Target, dihydroneopterin aldolase from Hahellaceae (possibly one domain of it): MKPVDTIGASLPQRQSVVIQALELDCVIGVYDFERRFEQRLFLDLVMNTDFSAAVQSDALDQTLNYAAICERLQCIARESSYALLERLMGAFMTCLQDEFGVAHFYMRIRKPGAVAGTDFVGIEIDTRPA

Starting design, a 70-residue minibinder: MKKKELKDLDDETLRELAYAYFFGNGKDFEKALKKYGLEEVVEKYAEKNDYYELANEIVDILEERYKKRR

Structure prediction before any mutation:
């Protein structure tokens, strides 16, 4: 008999910093016309972190600096010209890990307009523990 | 009175028009043009049967703007 009735009281709480619909401007795609101008993509990102100390202290240095993260990811996109969304995603993953120490996250890149009749097509990855 | 021109449209609108042509079909492209009030442009190019030329004009504008920002 396991104590199902203690689930809500004793389980670890996951904490995340969320970035929804970050606007990215970049050259992306395999088609000739796509190589000639910047397309607008959107990034959705949920990053596991521990901001328990910031809850108590109100100190910025005790949580993730989402403004700096947004700025760096936008910069990477602006400077890139990849063919594949997957390659761009790889650059973002490297940045999160190497520059911000974020290894566990959900990330989705949305490319609107690429298929008629859709709001967007895109790719996603989830590196968060089950 | 000035008529609406392609160069008066913002990048988001021009990209939507380009996508409608290159990823969609001619009906999708016509619908997008009418959505943004470009009926006279549609009539002009429909008579010439030359939406390819119109789509390339749209991409040329986007490219020029991109190069200016670089």
């Amino acid at each position: 008999m396991k104590p199902v009735d203690t689930i809500g009281a004793s389980l670890p709480q996951r904490q995340s910093v969320v970035i929804q619909a970050l606007e990215l401007d970049c050259v992306i795609g395999v088609y000739d016309f796509e190589r000639r101008f910047e397309q607008r993509l959107f990034l959705d990102l949920v990053m596991n972190t521990d901001f328990s100390a910031a809850v108590q202290s109100d100190a910025l240095d005790q949580t993730l600096n989402y403004a700096a993260i947004c700025e760096r990811l936008q910069c990477i996109a602006r400077e890139s010209s990849y063919a594949l969304l997957e390659r761009l995603m790889g650059a973002f993953m490297t940045c999160l890990q190497d520059e911000f120490g974020v290894a566990h996250f959900y990330m989705r890149i949305r490319k609107p307009g690429a298929v008629a009749g859709t709001d967007f097509v895109g790719i996603e990855i989830d590196t968060r523990p089950a | 009175m000035k008529k609406k021109e392609l160069k008066d449209l913002d990048d988001e609108t021009l990209r939507e028009l380009a996508y409608a042509y290159f990823f969609g079909n001619g009906k999708d492209f016509e619908k997008a043009l009418k959505k943004y009030g470009l009926e006279e442009v549609v009539e002009k190019y429909a008579e010439k049967n030359d939406y390819y030329e119109l789509a390339n004009e749209i991409v040329d504008i986007l490219e020029e703007r991109y190069k200016k920002r670089r």

The site centres on the target's Phe33, Arg36 and Phe37, bordered by Tyr31, Glu34, Glu38, Gln39 and a loop carrying Gly113 and Ala114. The binder meets it mainly with helices 2 and 5. All structures and binding effects here are model predictions, not experimental findings.

## Design 1: positions 22 and 62

The swaps p.Phe22Tyr and p.Leu62Glu replace binder residues that rest on the target's Phe33 and Phe37, respectively. By the model, this design is far less likely to bind than the start, and it cannot be placed reliably on the target. A hydroxyl and a charge probably suit these hydrophobic contacts poorly, though their effects cannot be separated.

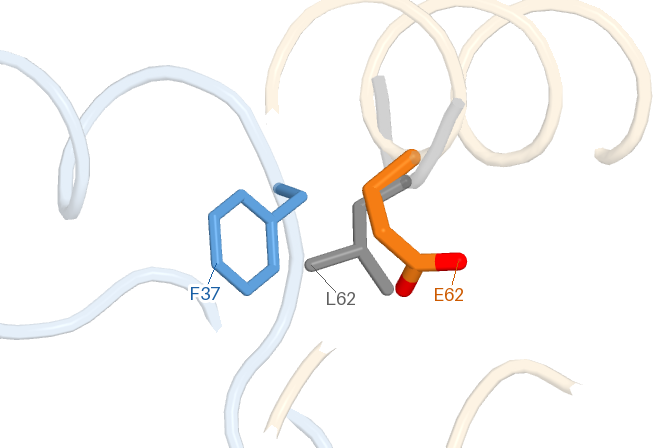
The p.Leu62Glu swap beside the target's Phe37, with the old side chain gray, the new one orange and target residues blue. Throughout, dashed lines are the polar contacts of just the one model drawn; the discussion ignores those that don't recur across predictions.

## Design 2: positions 4 and 28

Next, p.Lys4Arg and p.Asp28Lys are made on the start. Lys4 has no lasting target contact, and Asp28 only grazes the target's Ala116. The result is superior by the score and becomes the running best. Arg4 stays clear of the target and Lys28 still just grazes Ala116, so the contacts do not explain the gain.

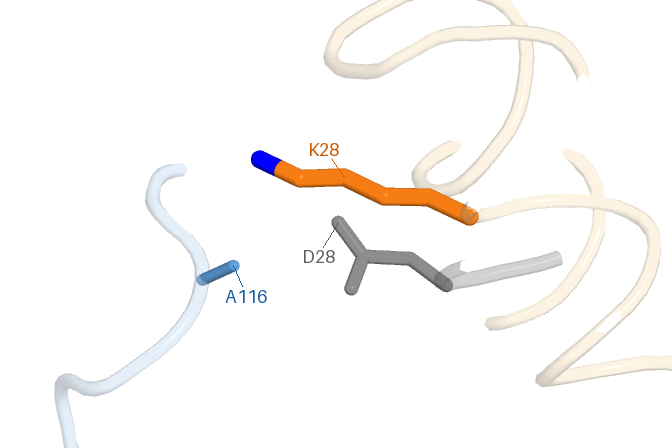
The p.Asp28Lys swap near the target's Ala116.

## Design 3: position 63

With p.Glu63Phe, the binder gives up a glutamate that lies against the target's Arg36 and forms a salt bridge with it. The swap is predicted to destabilize the complex greatly and is dropped. No dependable pose emerges, plausibly because a neutral ring cannot balance the arginine's charge.

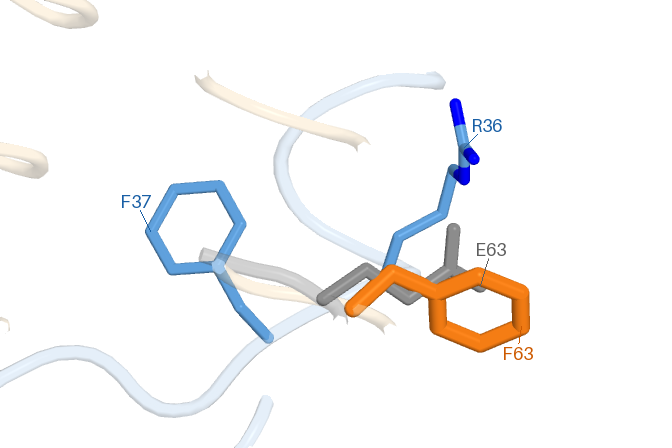
The p.Glu63Phe swap with the target's Arg36 and Phe37.

## Design 4: position 23

In helix 2, p.Phe23Leu replaces a ring touching the target's Tyr31, Phe33, Glu34 and Ala114. The model rates this design more likely to bind, making it the running best. Leu23 keeps only Tyr31 and Phe33. A smaller, more flexible hydrophobic side chain may settle more easily against these rings, even though it touches less of the target.

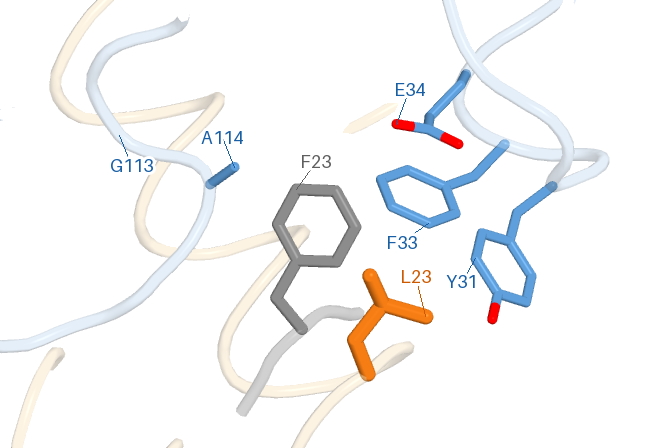
The p.Phe23Leu swap among the target's Tyr31, Phe33, Glu34 and Ala114.

## Design 5: positions 7 and 16

The swaps p.Lys7Glu and p.Glu16Arg reverse the charges of binder residues that have no persistent target contact. Together they are predicted to stabilize the complex, and both enter the running best. Glu7 remains off the interface, while Arg16 reaches the target's Gly113. That added loop contact may help, but neither swap is tested alone.

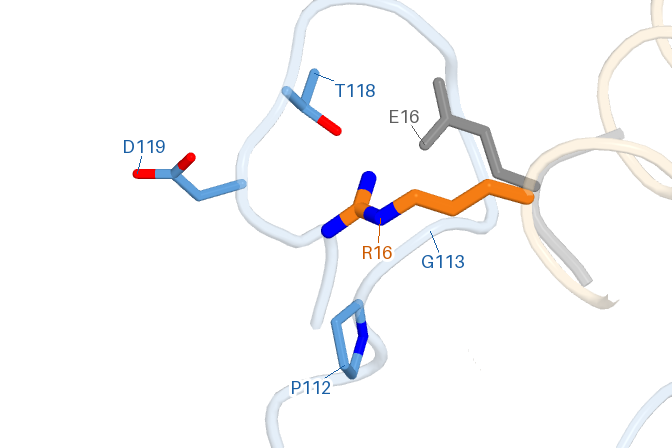
The p.Glu16Arg swap near the target's Pro112, Gly113, Thr118 and Asp119.

## Design 6: positions 16 and 23

Here p.Arg16Gln replaces the residue on the target's Gly113, and p.Leu23Phe the one on Tyr31 and Phe33. By the score the design is inferior, so neither is kept. Gln16 leaves the target, while Phe23 adds Glu34, Gly113 and Ala114.

Elsewhere in the binder, Ala18 loses Phe33, and Tyr19 gives up its packing and hydrogen bond with Glu34 while gaining Phe37. Arg15 bonds to the Glu38 backbone but nears the like-charged Arg40. Helix 2 seems to sit less favorably, through either swap or both.

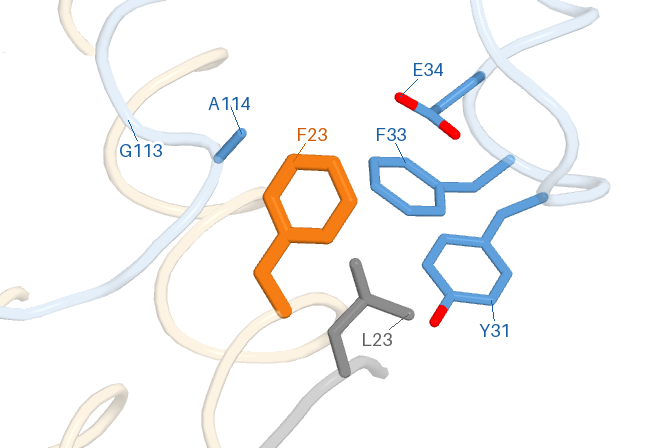
The p.Leu23Phe swap with the target's Tyr31, Phe33, Glu34, Gly113 and Ala114.

## Design 7: positions 23 and 66

This design pairs p.Leu23Phe, at the target's Tyr31 and Phe33, with p.Tyr66Thr, whose tyrosine covers the target's Val27, Phe37 and Glu38. It is about as likely to bind, by the model, and the running best stands.

Phe23 touches the same rings as leucine. Thr66 loses Val27 but retains Phe37 and Glu38, adding a hydrogen bond to the Glu38 backbone. The binder's Arg70 also leaves the vicinity of the target's like-charged Arg78. These changes may offset the lost packing and any cost of Phe23.

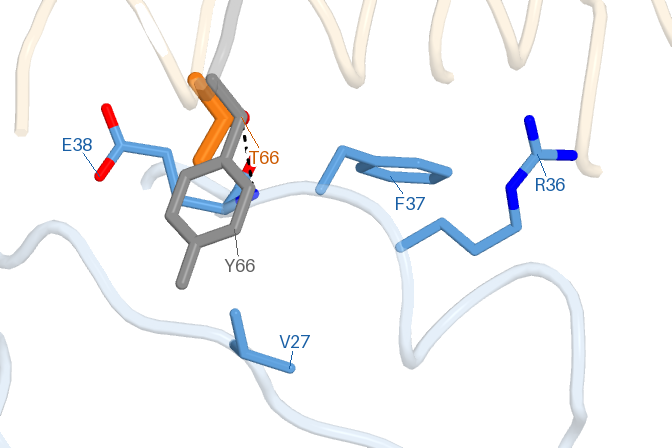
The p.Tyr66Thr swap beside the target's Val27, Phe37 and Glu38.

## Design 8: positions 23 and 28

Both p.Leu23Phe and p.Lys28Asp restore starting residues. In the running best, Leu23 meets the target's Tyr31 and Phe33, and Lys28 has no regular contact. The pair is predicted to destabilize the complex and is set aside. Phe23 keeps the same partners and Asp28 brushes Ala116, so the contacts offer little explanation, although the result agrees with designs 2 and 4.

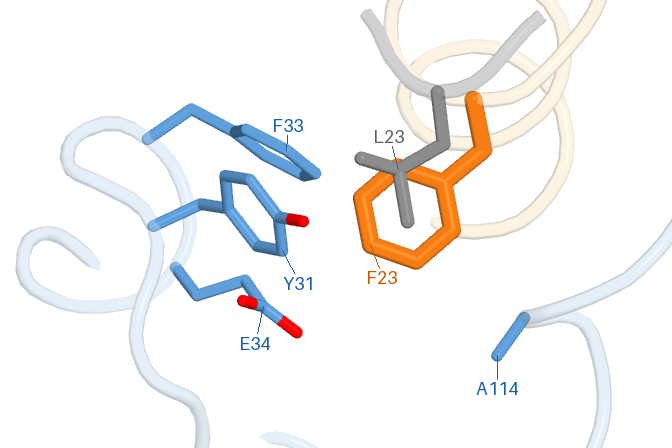
The p.Leu23Phe swap facing the target's Tyr31, Phe33, Glu34 and Ala114.

## Design 9: positions 16 and 59

The swap p.Arg16His alters the contact with the target's Gly113, while p.Val59Trp replaces a valine nestled among the target's Phe33, Arg36 and Phe37. Far inferior by the score, the design is discarded. The model finds no convincing placement. Tryptophan may be too bulky for valine's niche, though His16 could contribute.

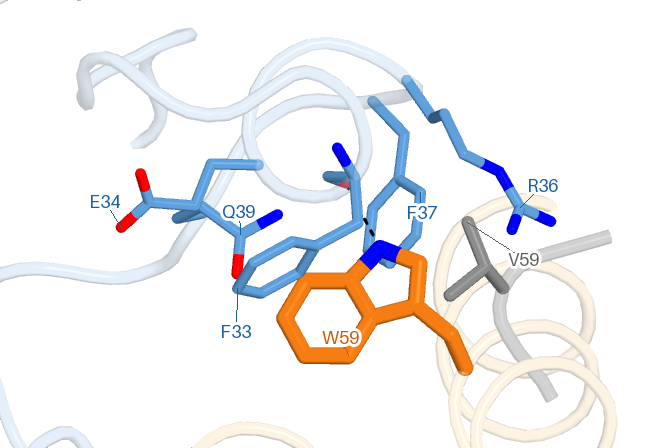
The p.Val59Trp swap among the target's Phe33, Arg36 and Phe37.

## Design 10: position 63

Now p.Glu63Phe is made on the current running best, where Glu63 still packs and pairs with the target's Arg36. The model finds it much less likely to bind, and Glu63 stays. Phe63 lies against Arg36 without a salt bridge, and the binder's Val59 loses Phe37. Packing apparently cannot substitute for the charge pair.

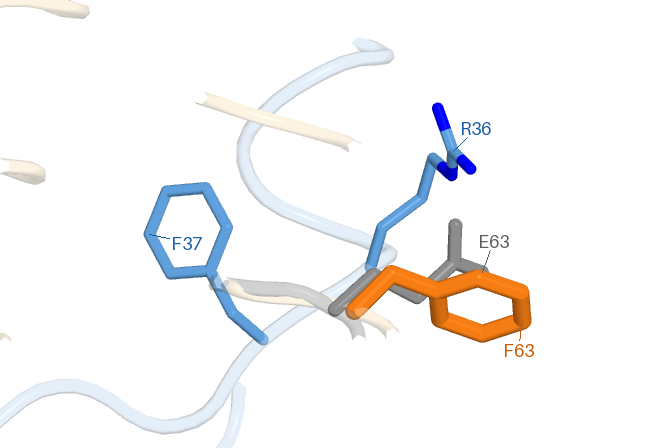
The p.Glu63Phe swap next to the target's Arg36 and Phe37.

## Design 11: position 63

With p.Glu63Ile, a branched hydrocarbon replaces the same acidic partner of the target's Arg36. Strong destabilization of the complex is predicted, and the swap is rejected.

Ile63 touches Arg36, but the binder's Val59 loses that residue, Asp60 loses its salt bridge to it, and Leu23 leaves Phe33. A new hydrogen bond from the binder's Arg16 to the target's Thr118 backbone does not compensate. Since a smaller neutral residue also fares badly, missing charge is a likelier cause than ring size.

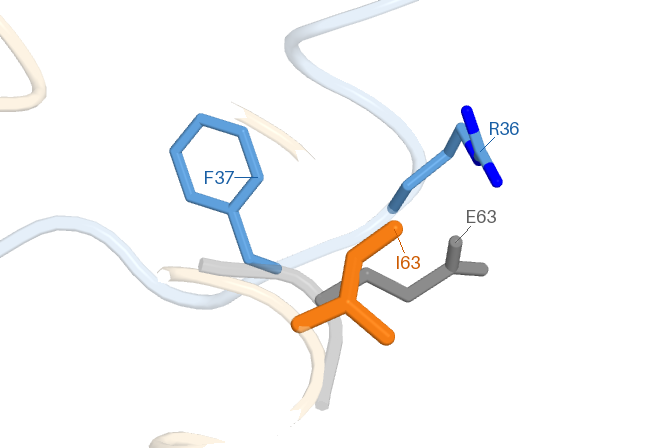
The p.Glu63Ile swap with the target's Arg36 and Phe37.

## Design 12: positions 15 and 63

The swap p.Arg15His changes a residue resting on the target's Phe37 and Gln39, and p.Glu63Tyr replaces the glutamate paired with Arg36. This combination is far inferior by the score and is not kept. His15 preserves its packing and adds a hydrogen bond to the Glu38 backbone, while Tyr63 merely lies against Arg36. Given the single swaps at 63, the lost salt bridge is the probable cause.

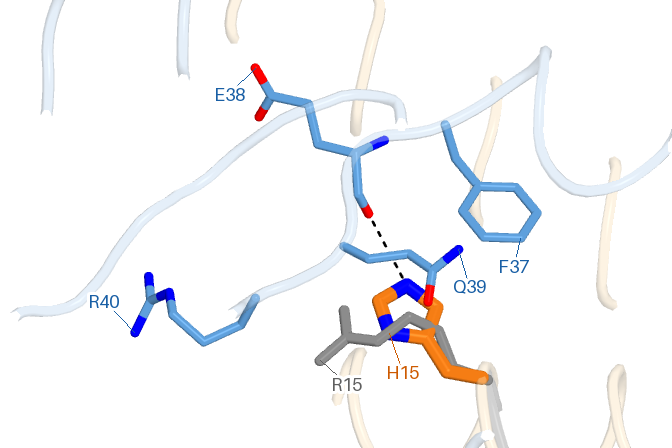
The p.Arg15His swap near the target's Phe37, Glu38, Gln39 and Arg40.

## Design 13: positions 69 and 70

At the binder's C-terminus, p.Arg69Gln and p.Arg70Lys replace arginines that each form a salt bridge with the target's Glu38. Both also make backbone-mediated hydrogen bonds with the target's Arg78, against which Arg70 packs despite their like charges. By the model the design is less likely to bind, so the arginines remain. Gln69 only skims Glu38 and Lys70 has no sustained contact, suggesting that positive charge at 70 alone cannot hold this end in place.

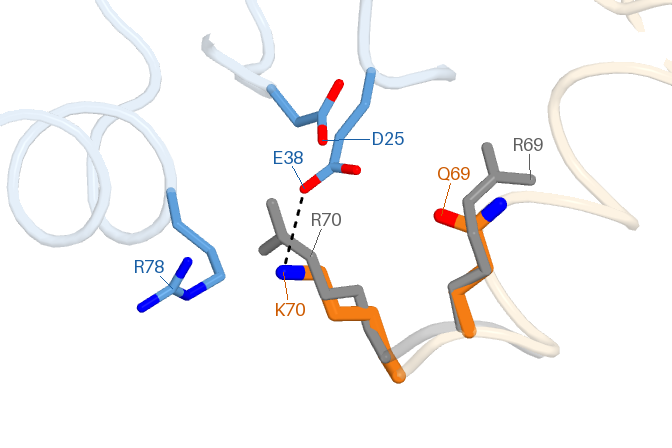
The p.Arg69Gln and p.Arg70Lys swaps near the target's Asp25, Glu38 and Arg78.

## Design 14: position 22

On its own, p.Phe22Ile replaces the binder ring that rests on the target's Phe33. It is predicted to destabilize the complex severely and is dropped. No trustworthy pose is found. Hydrophobicity alone seems insufficient here, perhaps because isoleucine lacks phenylalanine's reach and flat face.

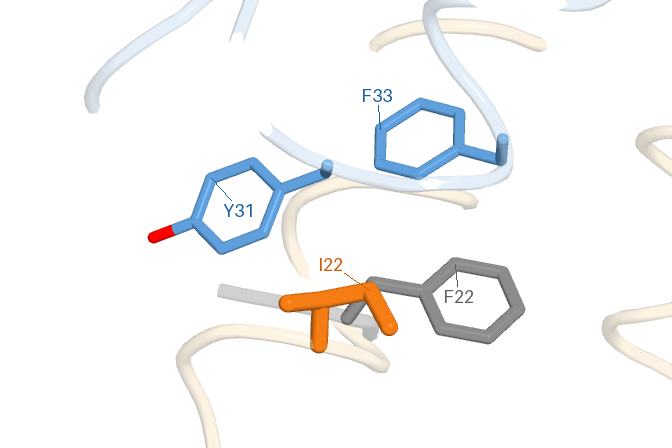
The p.Phe22Ile swap beside the target's Tyr31 and Phe33.

## Design 15: positions 59 and 60

The swap p.Val59Ala shortens the residue among the target's Phe33, Arg36 and Phe37, and p.Asp60Gly removes a salt bridge to Arg36. The design comes out inferior by the score, leaving the running best unchanged. Ala59 only brushes Arg36 and Phe37, and Gly60 hardly reaches Arg36, although the binder's Asn56 gains a hydrogen bond to it. Lost packing, lost charge and glycine's tendency to loosen helices could all contribute.

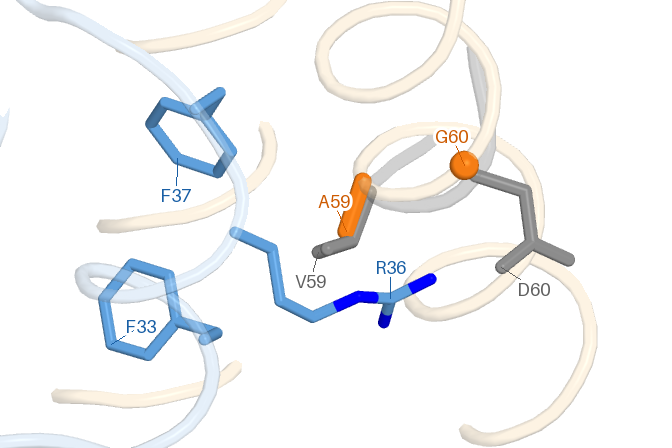
The p.Val59Ala and p.Asp60Gly swaps with the target's Phe33, Arg36 and Phe37.

## Design 16: positions 19 and 60

Here p.Tyr19Asp accompanies p.Asp60Glu. Tyr19 lies against the target's Phe33, Glu34, Gln39, Gly113 and Ala114, and hydrogen-bonds to Glu34, Gln39 and Lys111, while Asp60 pairs with Arg36. The model judges the design far less likely to bind, and it is discarded without a credible pose. Glu60 keeps its charge, so suspicion falls mainly on Asp19, which removes the ring and may repel Glu34.

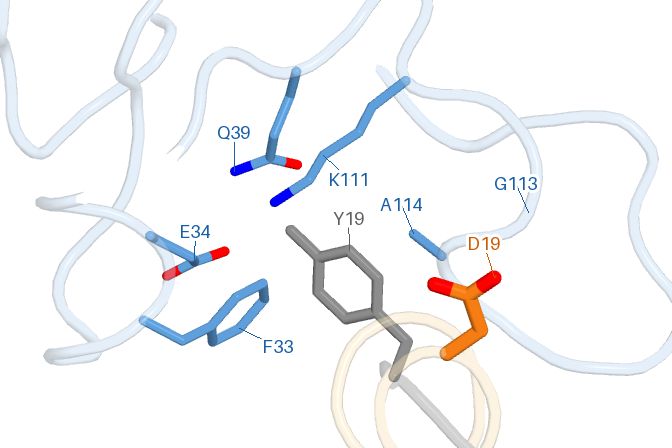
The p.Tyr19Asp swap among the target's Phe33, Glu34, Gln39, Lys111, Gly113 and Ala114.

## The overall best and what the target favors

Design 5 is the overall best, carrying p.Lys4Arg, p.Lys7Glu, p.Glu16Arg, p.Phe23Leu and p.Asp28Lys. It is far superior to the start by the score, and its interface is predicted with confidence.

Final sequence: MKKRELEDLDDETLRRLAYAYFLGNGKKFEKALKKYGLEEVVEKYAEKNDYYELANEIVDILEERYKKRR

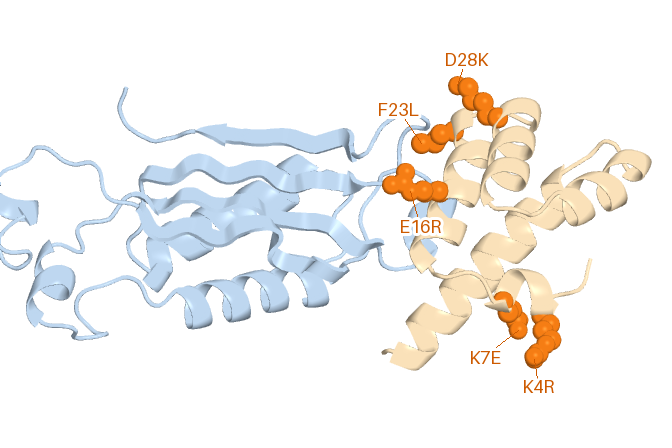
The final complex, with the target pale blue, the binder pale orange and side chains that differ from the start as orange spheres.

The predictions favor hydrophobic cover for the target's Phe33 and Phe37, with charged partners alongside. The clearest evidence, from single swaps, supports phenylalanine at binder position 22 against Phe33, glutamate at 63 against Arg36 and, less strongly, leucine at 23 against Tyr31 and Phe33.

Paired swaps suggest keeping Tyr19 for both packing and hydrogen bonds, a medium-sized hydrophobic residue at 59, Leu62 on Phe37, Asp60 beside Arg36, Arg16 toward Gly113, and arginines at 69 and 70 for Glu38. Position 66 appears more tolerant, accepting threonine in one pairing.

The predictions argue against neutral replacements for Glu63 and against losing the ring at 22. More tentatively, they disfavor acids at 19 or 62 and a much larger or smaller side chain at 59.